The target is thymidine kinase from Stutzerimonas stutzeri, and the sequence used here may represent a single domain of the enzyme. The site combines a helical surface with an adjacent strand and flanking loops, and it is addressed by a 66-residue minibinder with two helices.

Target sequence: MKLEIIRGPAMSGKTTKLQEILRNAGDKGASIMAGVWSPGSLARSVERIASGSLVTTITIDDCSASQLKMLEKVCKASRWPGVTIYAVEAA

Starting binder: DQNFTETQLMVLIIQLEDLLEDFAENPPGLSPSQRRLVRRLQPAYREYKRQLRRVRRRKRRRRRRR

Predicted complex (target, then binder):
């Protein structure tokens, strides 16, 4: 998986950018709301979705620093190279 | 509210399974808002599984044409 982190202050259009990315992916896109997940469970669910070859694009809004760190860790192995994670850092 | 594709349903089901499993492993640590969320997620999970079965059944019937 590849990880793209979108940073910026609140109201800088980060969520709108994610929505555009998700729209462009069509049926191959999936969205996740970060706020209800532990960092470990978020990363595990992302890996399960990617491993199933169901999507090319996963969007994750409002990630905490610990969630992003865990996502970076699991993406470092470069498994499932056809899948890109777009993660917005919480302000 | 719209009809989900088979792929969208499979992704939603994976997420709900993982969230529900995570919440079940730590029930004393849940906030009141997280507890309310769990109560909504369980029926949503059952509904999405039902929808997935319907979508798959519909695809099989179209292939068999009378």
């Amino acid at each position: 998986m590849k990880l793209e982190i979108i940073r910026g202050p609140a109201m800088s259009g980060k969520t709108t950018k994610l929505q555009e990315i998700l729209r462009n992916a069509g049926d191959k896109g999936a969205s996740i709301m970060a706020g209800v997940w532990s960092p470990g469970s978020l990363a595990r669910s992302v890996e399960r979705i990617a491993s199933g070859s169901l999507v090319t694009t996963i969007t994750i809004d409002d990630c905490s620093a610990s969630q992003l760190k865990m996502l970076e860790k699991v993406c470092k192995a470069s498994r499932w190279p056809g899948v890109t994670i777009y993660a917005v850092e919480a302000a | 509210d719209q009809n989900f594709t088979e792929t969208q349903l499979m992704v939603l089901i994976i997420q709900l399974e993982d969230l529900l499993e995570d919440f079940a492993e730590n029930p004393p640590g849940l906030s009141p808002s997280q507890r309310r969320l769990v109560r909504r997620l369980q029926p949503a999970y059952r509904e999405y599984k039902r929808q997935l079965r319907r979508v798959r059944r519909r695809k099989r019937r179209r292939r068999r044409r009378r």

Structures and outcomes are computed rather than measured, so every verdict on binding is a prediction from the modeled interface.

Initially, the binder's Thr7, Met10 and Val11 lie against target Leu54, while its Val11, Ile14 and Gln15 cover target Ile49. Binder Glu17 and Asp18 form salt bridges with target Arg48, and binder Leu19 rests on target Val36 and Trp37. Each variant makes substitutions in the incumbent, the best binder design so far, and is compared with it.

## Variant 1

F4Y, T7N and D22Q give a large predicted gain. In helix 1, binder Asp22 engages only target Ser41, whereas the longer Gln22 hydrogen-bonds to target Ser38 and Ser41 and the backbone of Val36 and Ser38, and lies against Trp37. Binder Asn7 keeps threonine's contact with target Leu54 and adds a hydrogen bond to its backbone. The unchanged binder Thr5 gains a bond to target Asp27, while loop position 4 makes no steady contact with either side chain.

New hydrogen bonds at both ends of the helix plausibly explain the gain, although no substitution is tested alone. This variant becomes the incumbent.

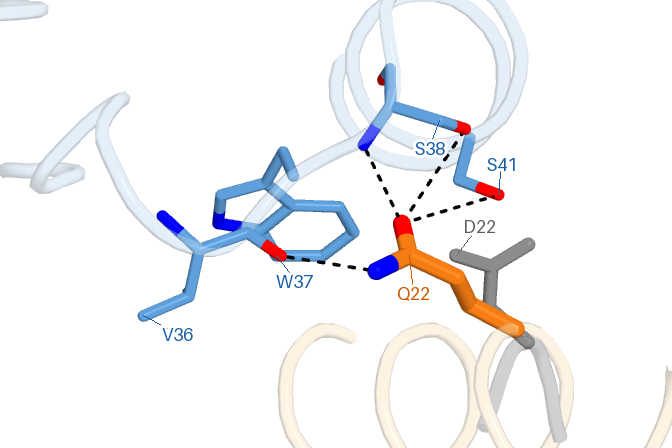
D22Q, with the old side chain in gray, the new one in orange, and target Val36, Trp37, Ser38 and Ser41 in blue. Dashes in these pictures mark polar contacts in a single prediction; some don't hold up in repeat predictions, and the text doesn't count them.

## Variant 2

With D1S, Q2P, E21Q and A44L, the design is expected to be a stronger binder. Binder Glu21 in helix 1 grazes target Arg44, but Gln21 has no persistent partner. The N-terminal positions 1 and 2 and position 44 in helix 2 stay off the interface. The contacts do not explain the gain, and all four substitutions are carried forward.

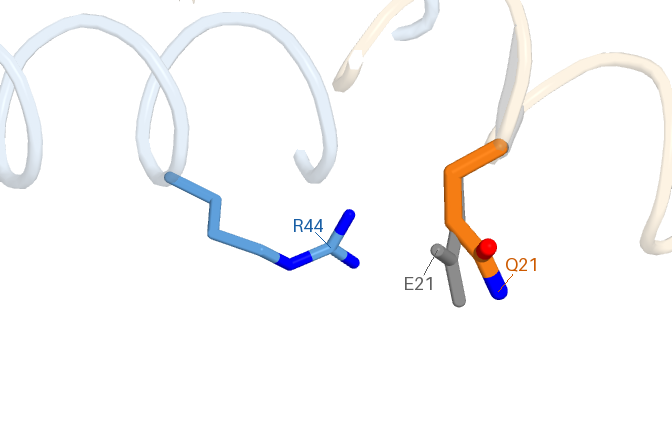
E21Q beside target Arg44.

## Variant 3

G29S and R66Q leave predicted binding essentially unchanged. Both are loop positions, one between the binder's helices and one at its C-terminus, and neither engages the target before or after substitution. The incumbent is retained.

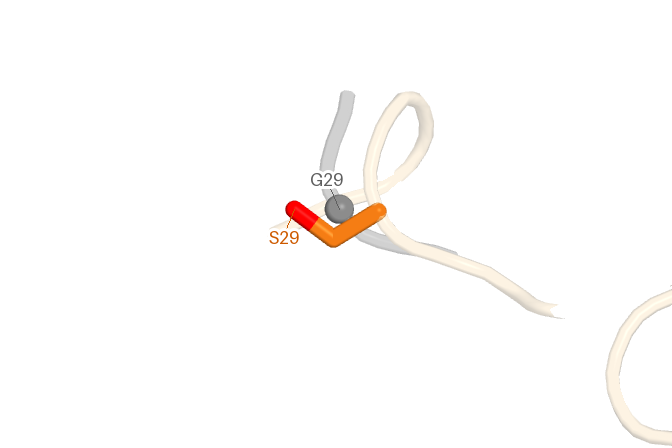
G29S, with no target residue near enough to draw.

## Variant 4

A predicted gain follows from M10I and P28G. In helix 1, binder Met10 rests on target Leu54, whereas the shorter, branched Ile10 only brushes target Gly52 and Ser53. Binder Val11 also loses its contact with target Leu54, and loop position 28 remains unengaged. Glycine might relax the connection between the helices, but the contacts themselves offer no explanation. Both substitutions pass into the new incumbent.

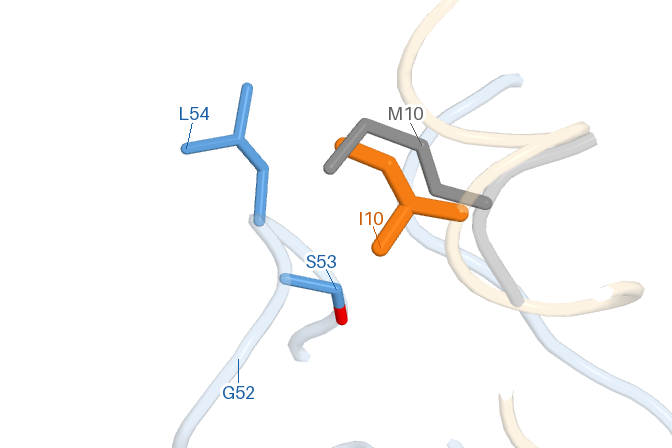
M10I with target Gly52, Ser53 and Leu54.

## Variant 5

The variant carrying Q8R, Q15S, Q22H and L37A is expected to be a much weaker binder. Binder His22 still meets target Trp37 but makes none of glutamine's hydrogen bonds. The short Ser15 loses the bond to the backbone of target Ser31 and scarcely reaches target Ile49. Binder Arg8, like Gln8, only skims the loop around target Asp27, and binder Ala37 gives up a faint contact with target Val36.

Loss of the polar network at position 22 is a likely contributor, since a rigid ring cannot reproduce the geometry of a flexible amide. The incumbent stands.

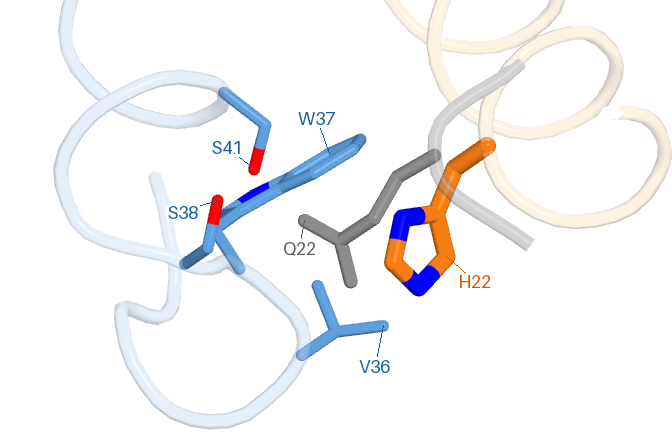
Q22H among target Val36, Trp37, Ser38 and Ser41.

## Variant 6

T5D, N7Q, Q8E and L19F produce a large predicted loss. Binder Asp5 and Glu8 both lose contact with target Asp27, possibly because like charges repel. Binder Gln7 keeps the backbone bond to target Leu54 but lacks the one that the incumbent's Asn7 makes to target Asp27. Binder Phe19 covers target Val36 and Trp37 as leucine does, although nearby binder Gln22 loses its bond to target Ser41. Both ends of the interface are disturbed, and nothing is carried forward.

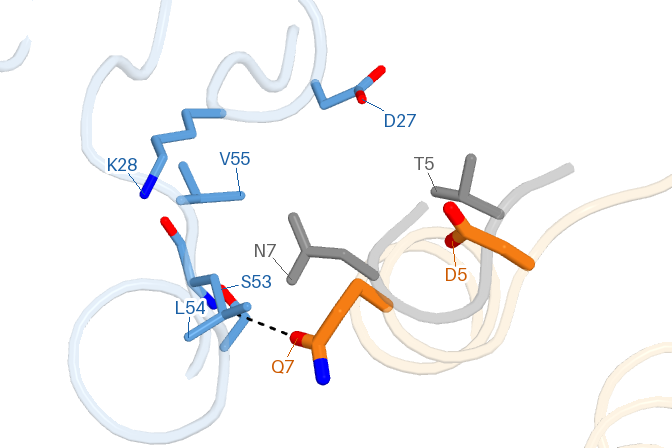
N7Q and T5D with target Asp27, Lys28, Ser53, Leu54 and Val55.

## Variant 7

No appreciable change is predicted for Q15I, P27A and S33A. Midway along helix 1, Ile15 cannot make glutamine's hydrogen bond to the backbone of target Ser31, but it retains target Ile49 and adds Trp37. Extra nonpolar contact may offset the missing bond. Binder positions 27 and 33 stay outside the interface, and the incumbent is kept.

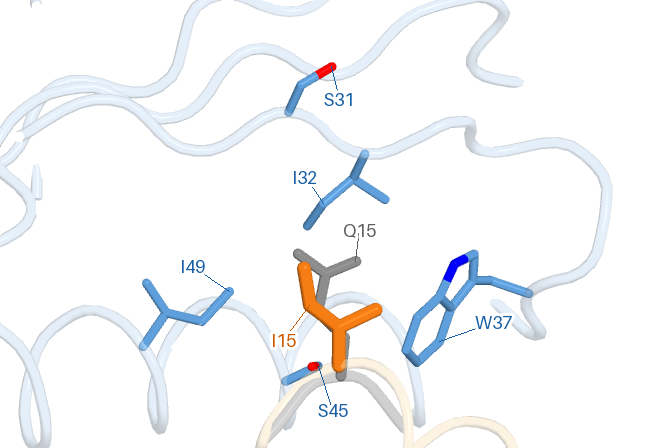
Q15I surrounded by target Ser31, Ile32, Trp37, Ser45 and Ile49.

## Variant 8

A design with S31T, K59E and R66Q is expected to bind about as well as the incumbent, which remains in place. None of these binder positions has a steady target partner in either form. Even the charge reversal at position 59 in helix 2 appears tolerated in this combination.

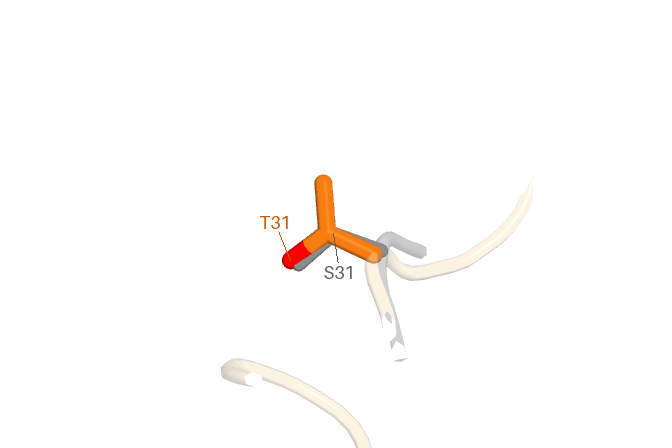
Binder substitution S31T, with no target residue within drawing range.

## Variant 9

I10Y, I14F and E25Q are expected to make a much weaker binder. Binder Phe14 keeps isoleucine's contact with target Arg48 but loses Ile49. Binder Tyr10 forfeits light contacts with target Gly52 and Ser53, as binder Gln25 does with target Arg44.

The binder also shifts. Its N-terminal region picks up contacts with target Leu22, Gly26 and Asp27, while its Asn7 leaves target Leu54 and its Gln15 leaves target Ile49. The aromatic rings may be too bulky for the original fit. The variant is discarded.

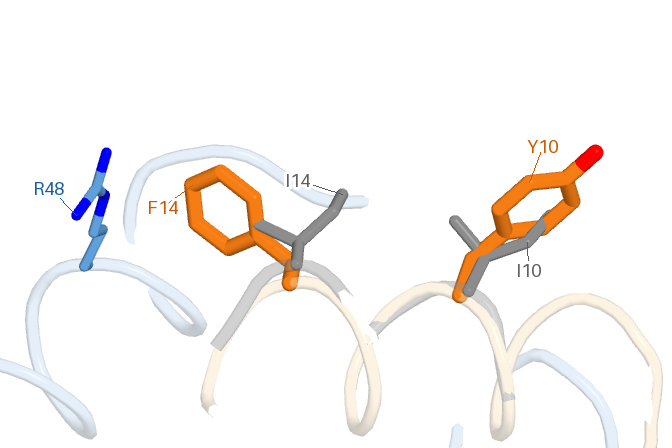
I14F and I10Y with target Arg48, the old binder superimposed on the new pose.

## Variant 10

Combining N7W and D18W leads to a large predicted loss. The binder cannot be placed reliably, so its new contacts are unknown. In the incumbent, Asn7 bonds to the backbone of target Asp27 and Leu54, while Asp18 sits against target Trp37, hydrogen-bonds to target Ser45 and pairs with target Arg48. A large, uncharged indole probably suits these compact polar sites poorly, though either substitution could be responsible. Neither is kept.

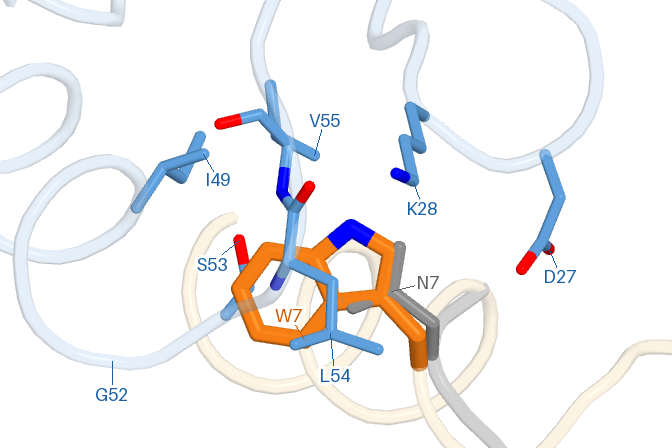
N7W overlaid on the incumbent's pose, near target Asp27, Lys28, Ile49 and Gly52 through Val55.

## Variant 11

Q15I with P43V is predicted to be neutral. Binder Ile15 again trades the backbone bond to target Ser31 for contact with target Trp37, while staying on target Ile49. Position 43 in helix 2 has no steady partner as proline or valine. The incumbent is unchanged.

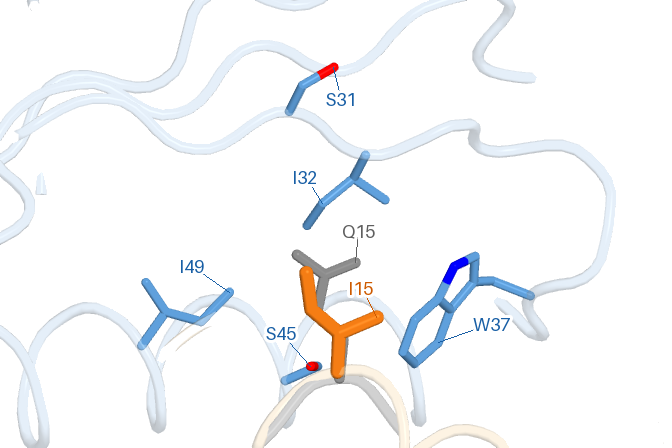
Q15I facing target Ser31, Ile32, Trp37, Ser45 and Ile49.

## Variant 12

The combination of Q15I, Q22D and R62A is expected to be a weaker binder. Binder Asp22 still hydrogen-bonds to target Ser38 and Ser41, but no longer reaches target Trp37 or the backbone of Val36. Binder Ile15 here meets target Ile32 and Ile49, binder Phe23 gains target Val36, and position 62 remains unengaged.

Because Q15I is tolerated in variants 7 and 11, the shorter, charged side chain at position 22 is the likeliest cause. The substitutions are dropped.

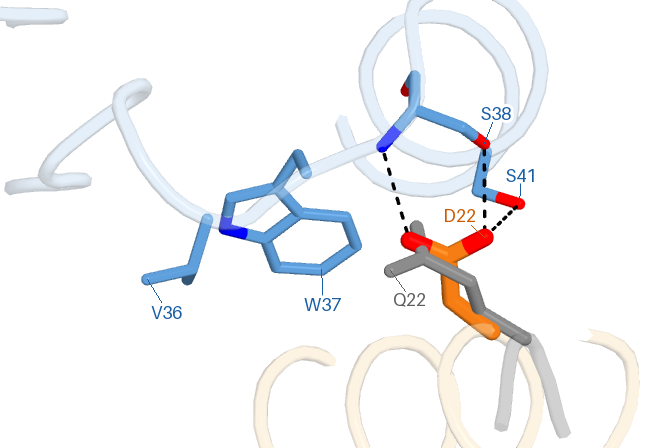
Q22D next to target Val36, Trp37, Ser38 and Ser41.

## Variant 13

A large predicted loss accompanies Q15Y, E17Y, D18E and L37V. No dependable binding arrangement emerges, so only the old contacts can guide interpretation. Binder Tyr17 removes a charge that pairs with target Arg48, and Glu18 lengthens a side chain fitted to target Ser45 and Arg48. Binder Tyr15 adds bulk near target Ser31 and Ile49, while Val37 in helix 2 replaces a marginal partner of target Val36. Disruption of the central interface is plausible, but individual effects cannot be separated. The incumbent stays.

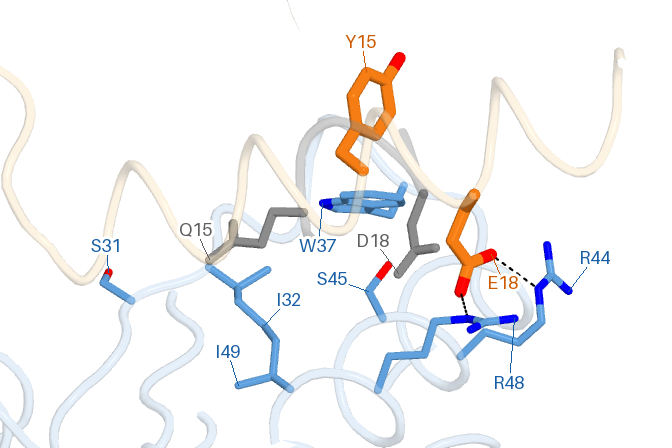
D18E and Q15Y with target residues including Ser31, Trp37, Ser45, Arg48 and Ile49.

## Variant 14

With V11E, Q15K, Q22N and E25P, the design is expected to be a far weaker binder. Its position on the target is uncertain. Binder Glu11 and Lys15 put charges where the incumbent covers the hydrophobic target Ile49, and binder Asn22 may be too short for glutamine's full network. Binder Pro25 replaces a glutamate that grazes target Arg44 and could distort the end of helix 1. Any of these may contribute, and none is adopted.

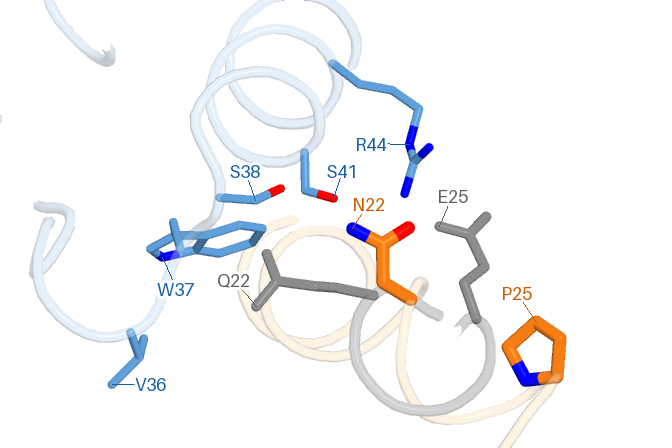
Q22N and E25P overlaid on the incumbent's pose, with target Val36, Trp37, Ser38, Ser41 and Arg44.

## Variant 15

Predicted binding holds level with Q15I and R54V. Binder Ile15 lies against target Trp37 and Ile49 without glutamine's bond to target Ser31, consistent with an even exchange of polar for nonpolar contact. Binder position 54 in helix 2 stays off the interface. The incumbent is retained.

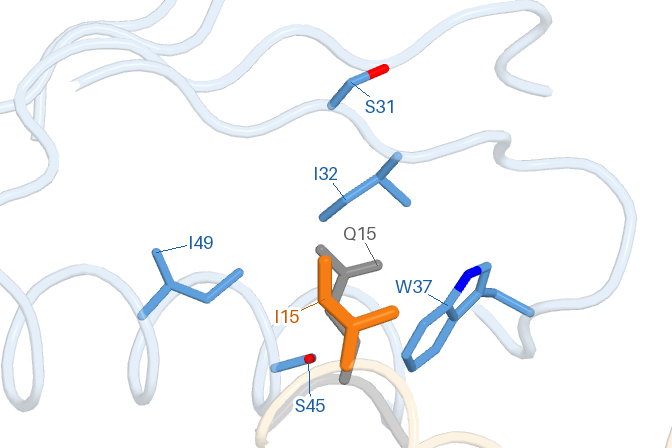
Q15I alongside target Ser31, Ile32, Trp37, Ser45 and Ile49.

## Variant 16

N7T, L37Y and Q42K bring a predicted loss. Restoring binder Thr7 preserves contact with target Leu54 but removes the backbone bonds to target Asp27 and Leu54, and binder Thr5 also releases Asp27. In helix 2, Tyr37 meets target Val36 more fully than leucine does, while position 42 remains unengaged. Binder Ile10 and Gln15 gain target Leu54 and Ile32, respectively.

The added packing apparently fails to replace the hydrogen bonds, in line with the reading of variant 1. The incumbent stands.

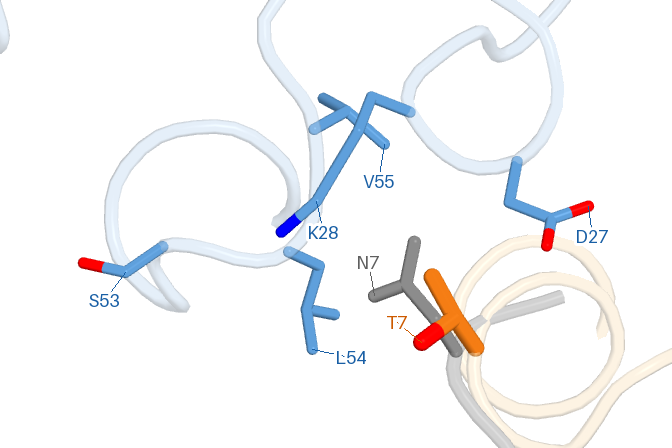
N7T near target Asp27, Lys28, Ser53, Leu54 and Val55.

## Variant 17

Q15I, R54V and K59E yield neither a predicted gain nor a loss. Binder Ile15 once more contacts target Trp37 and Ile49 at the expense of the bond to target Ser31. Binder positions 54 and 59 have no steady partners, and the similarity to variant 15 suggests that K59E matters little. The incumbent is kept.

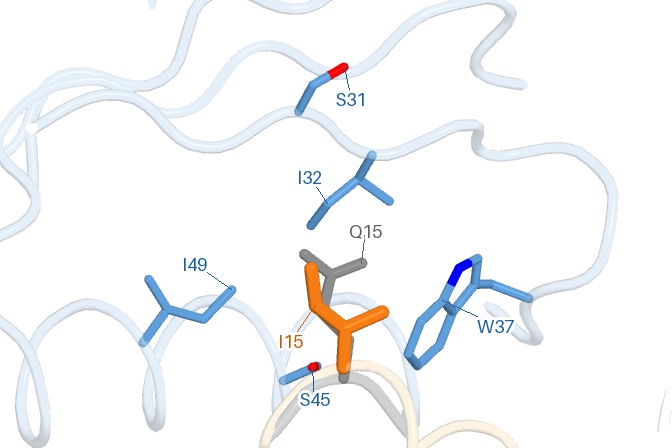
Q15I shown with target Ser31, Ile32, Trp37, Ser45 and Ile49.

## Final design and target preferences

The best design overall is variant 4, which is expected to be a much stronger binder than the start and has a confidently modeled interface. It carries D1S, Q2P, F4Y, T7N, M10I, E21Q, D22Q, P28G and A44L.

Final binder: SPNYTENQLIVLIIQLEDLLQQFAENPGGLSPSQRRLVRRLQPLYREYKRQLRRVRRRKRRRRRRR

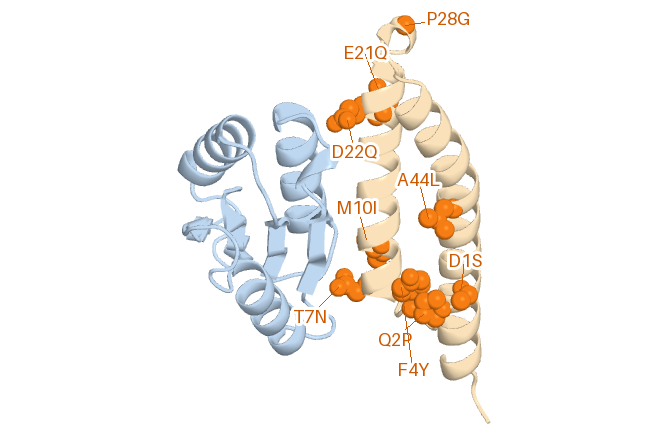
The final complex, with the target in pale blue, the binder in pale orange, and side chains that differ from the start as orange spheres.

The predictions favor an interface carried by helix 1, with hydrogen bonds at both ends. At one end, binder Thr5 engages target Asp27, and the short amide of Asn7 bonds to the backbone of target Asp27 and Leu54. At the other, the longer amide of binder Gln22 spans target Val36, Trp37, Ser38 and Ser41.

Between them, the favored design places aliphatic Val11 and Ile14 on target Ile49, Leu19 on target Val36 and Trp37, and acidic Glu17 and Asp18 against target Arg48. Binder position 15 accepts glutamine or isoleucine, and several noncontacting positions in the loops and helix 2 tolerate change.

Although the substitutions are tested in groups, the predictions argue against acids facing target Asp27, charges over target Ile49, bulky aromatics at binder positions 7, 10, 14, 15, 17 and 18, and replacing binder Asn7 or Gln22, even with close chemical relatives.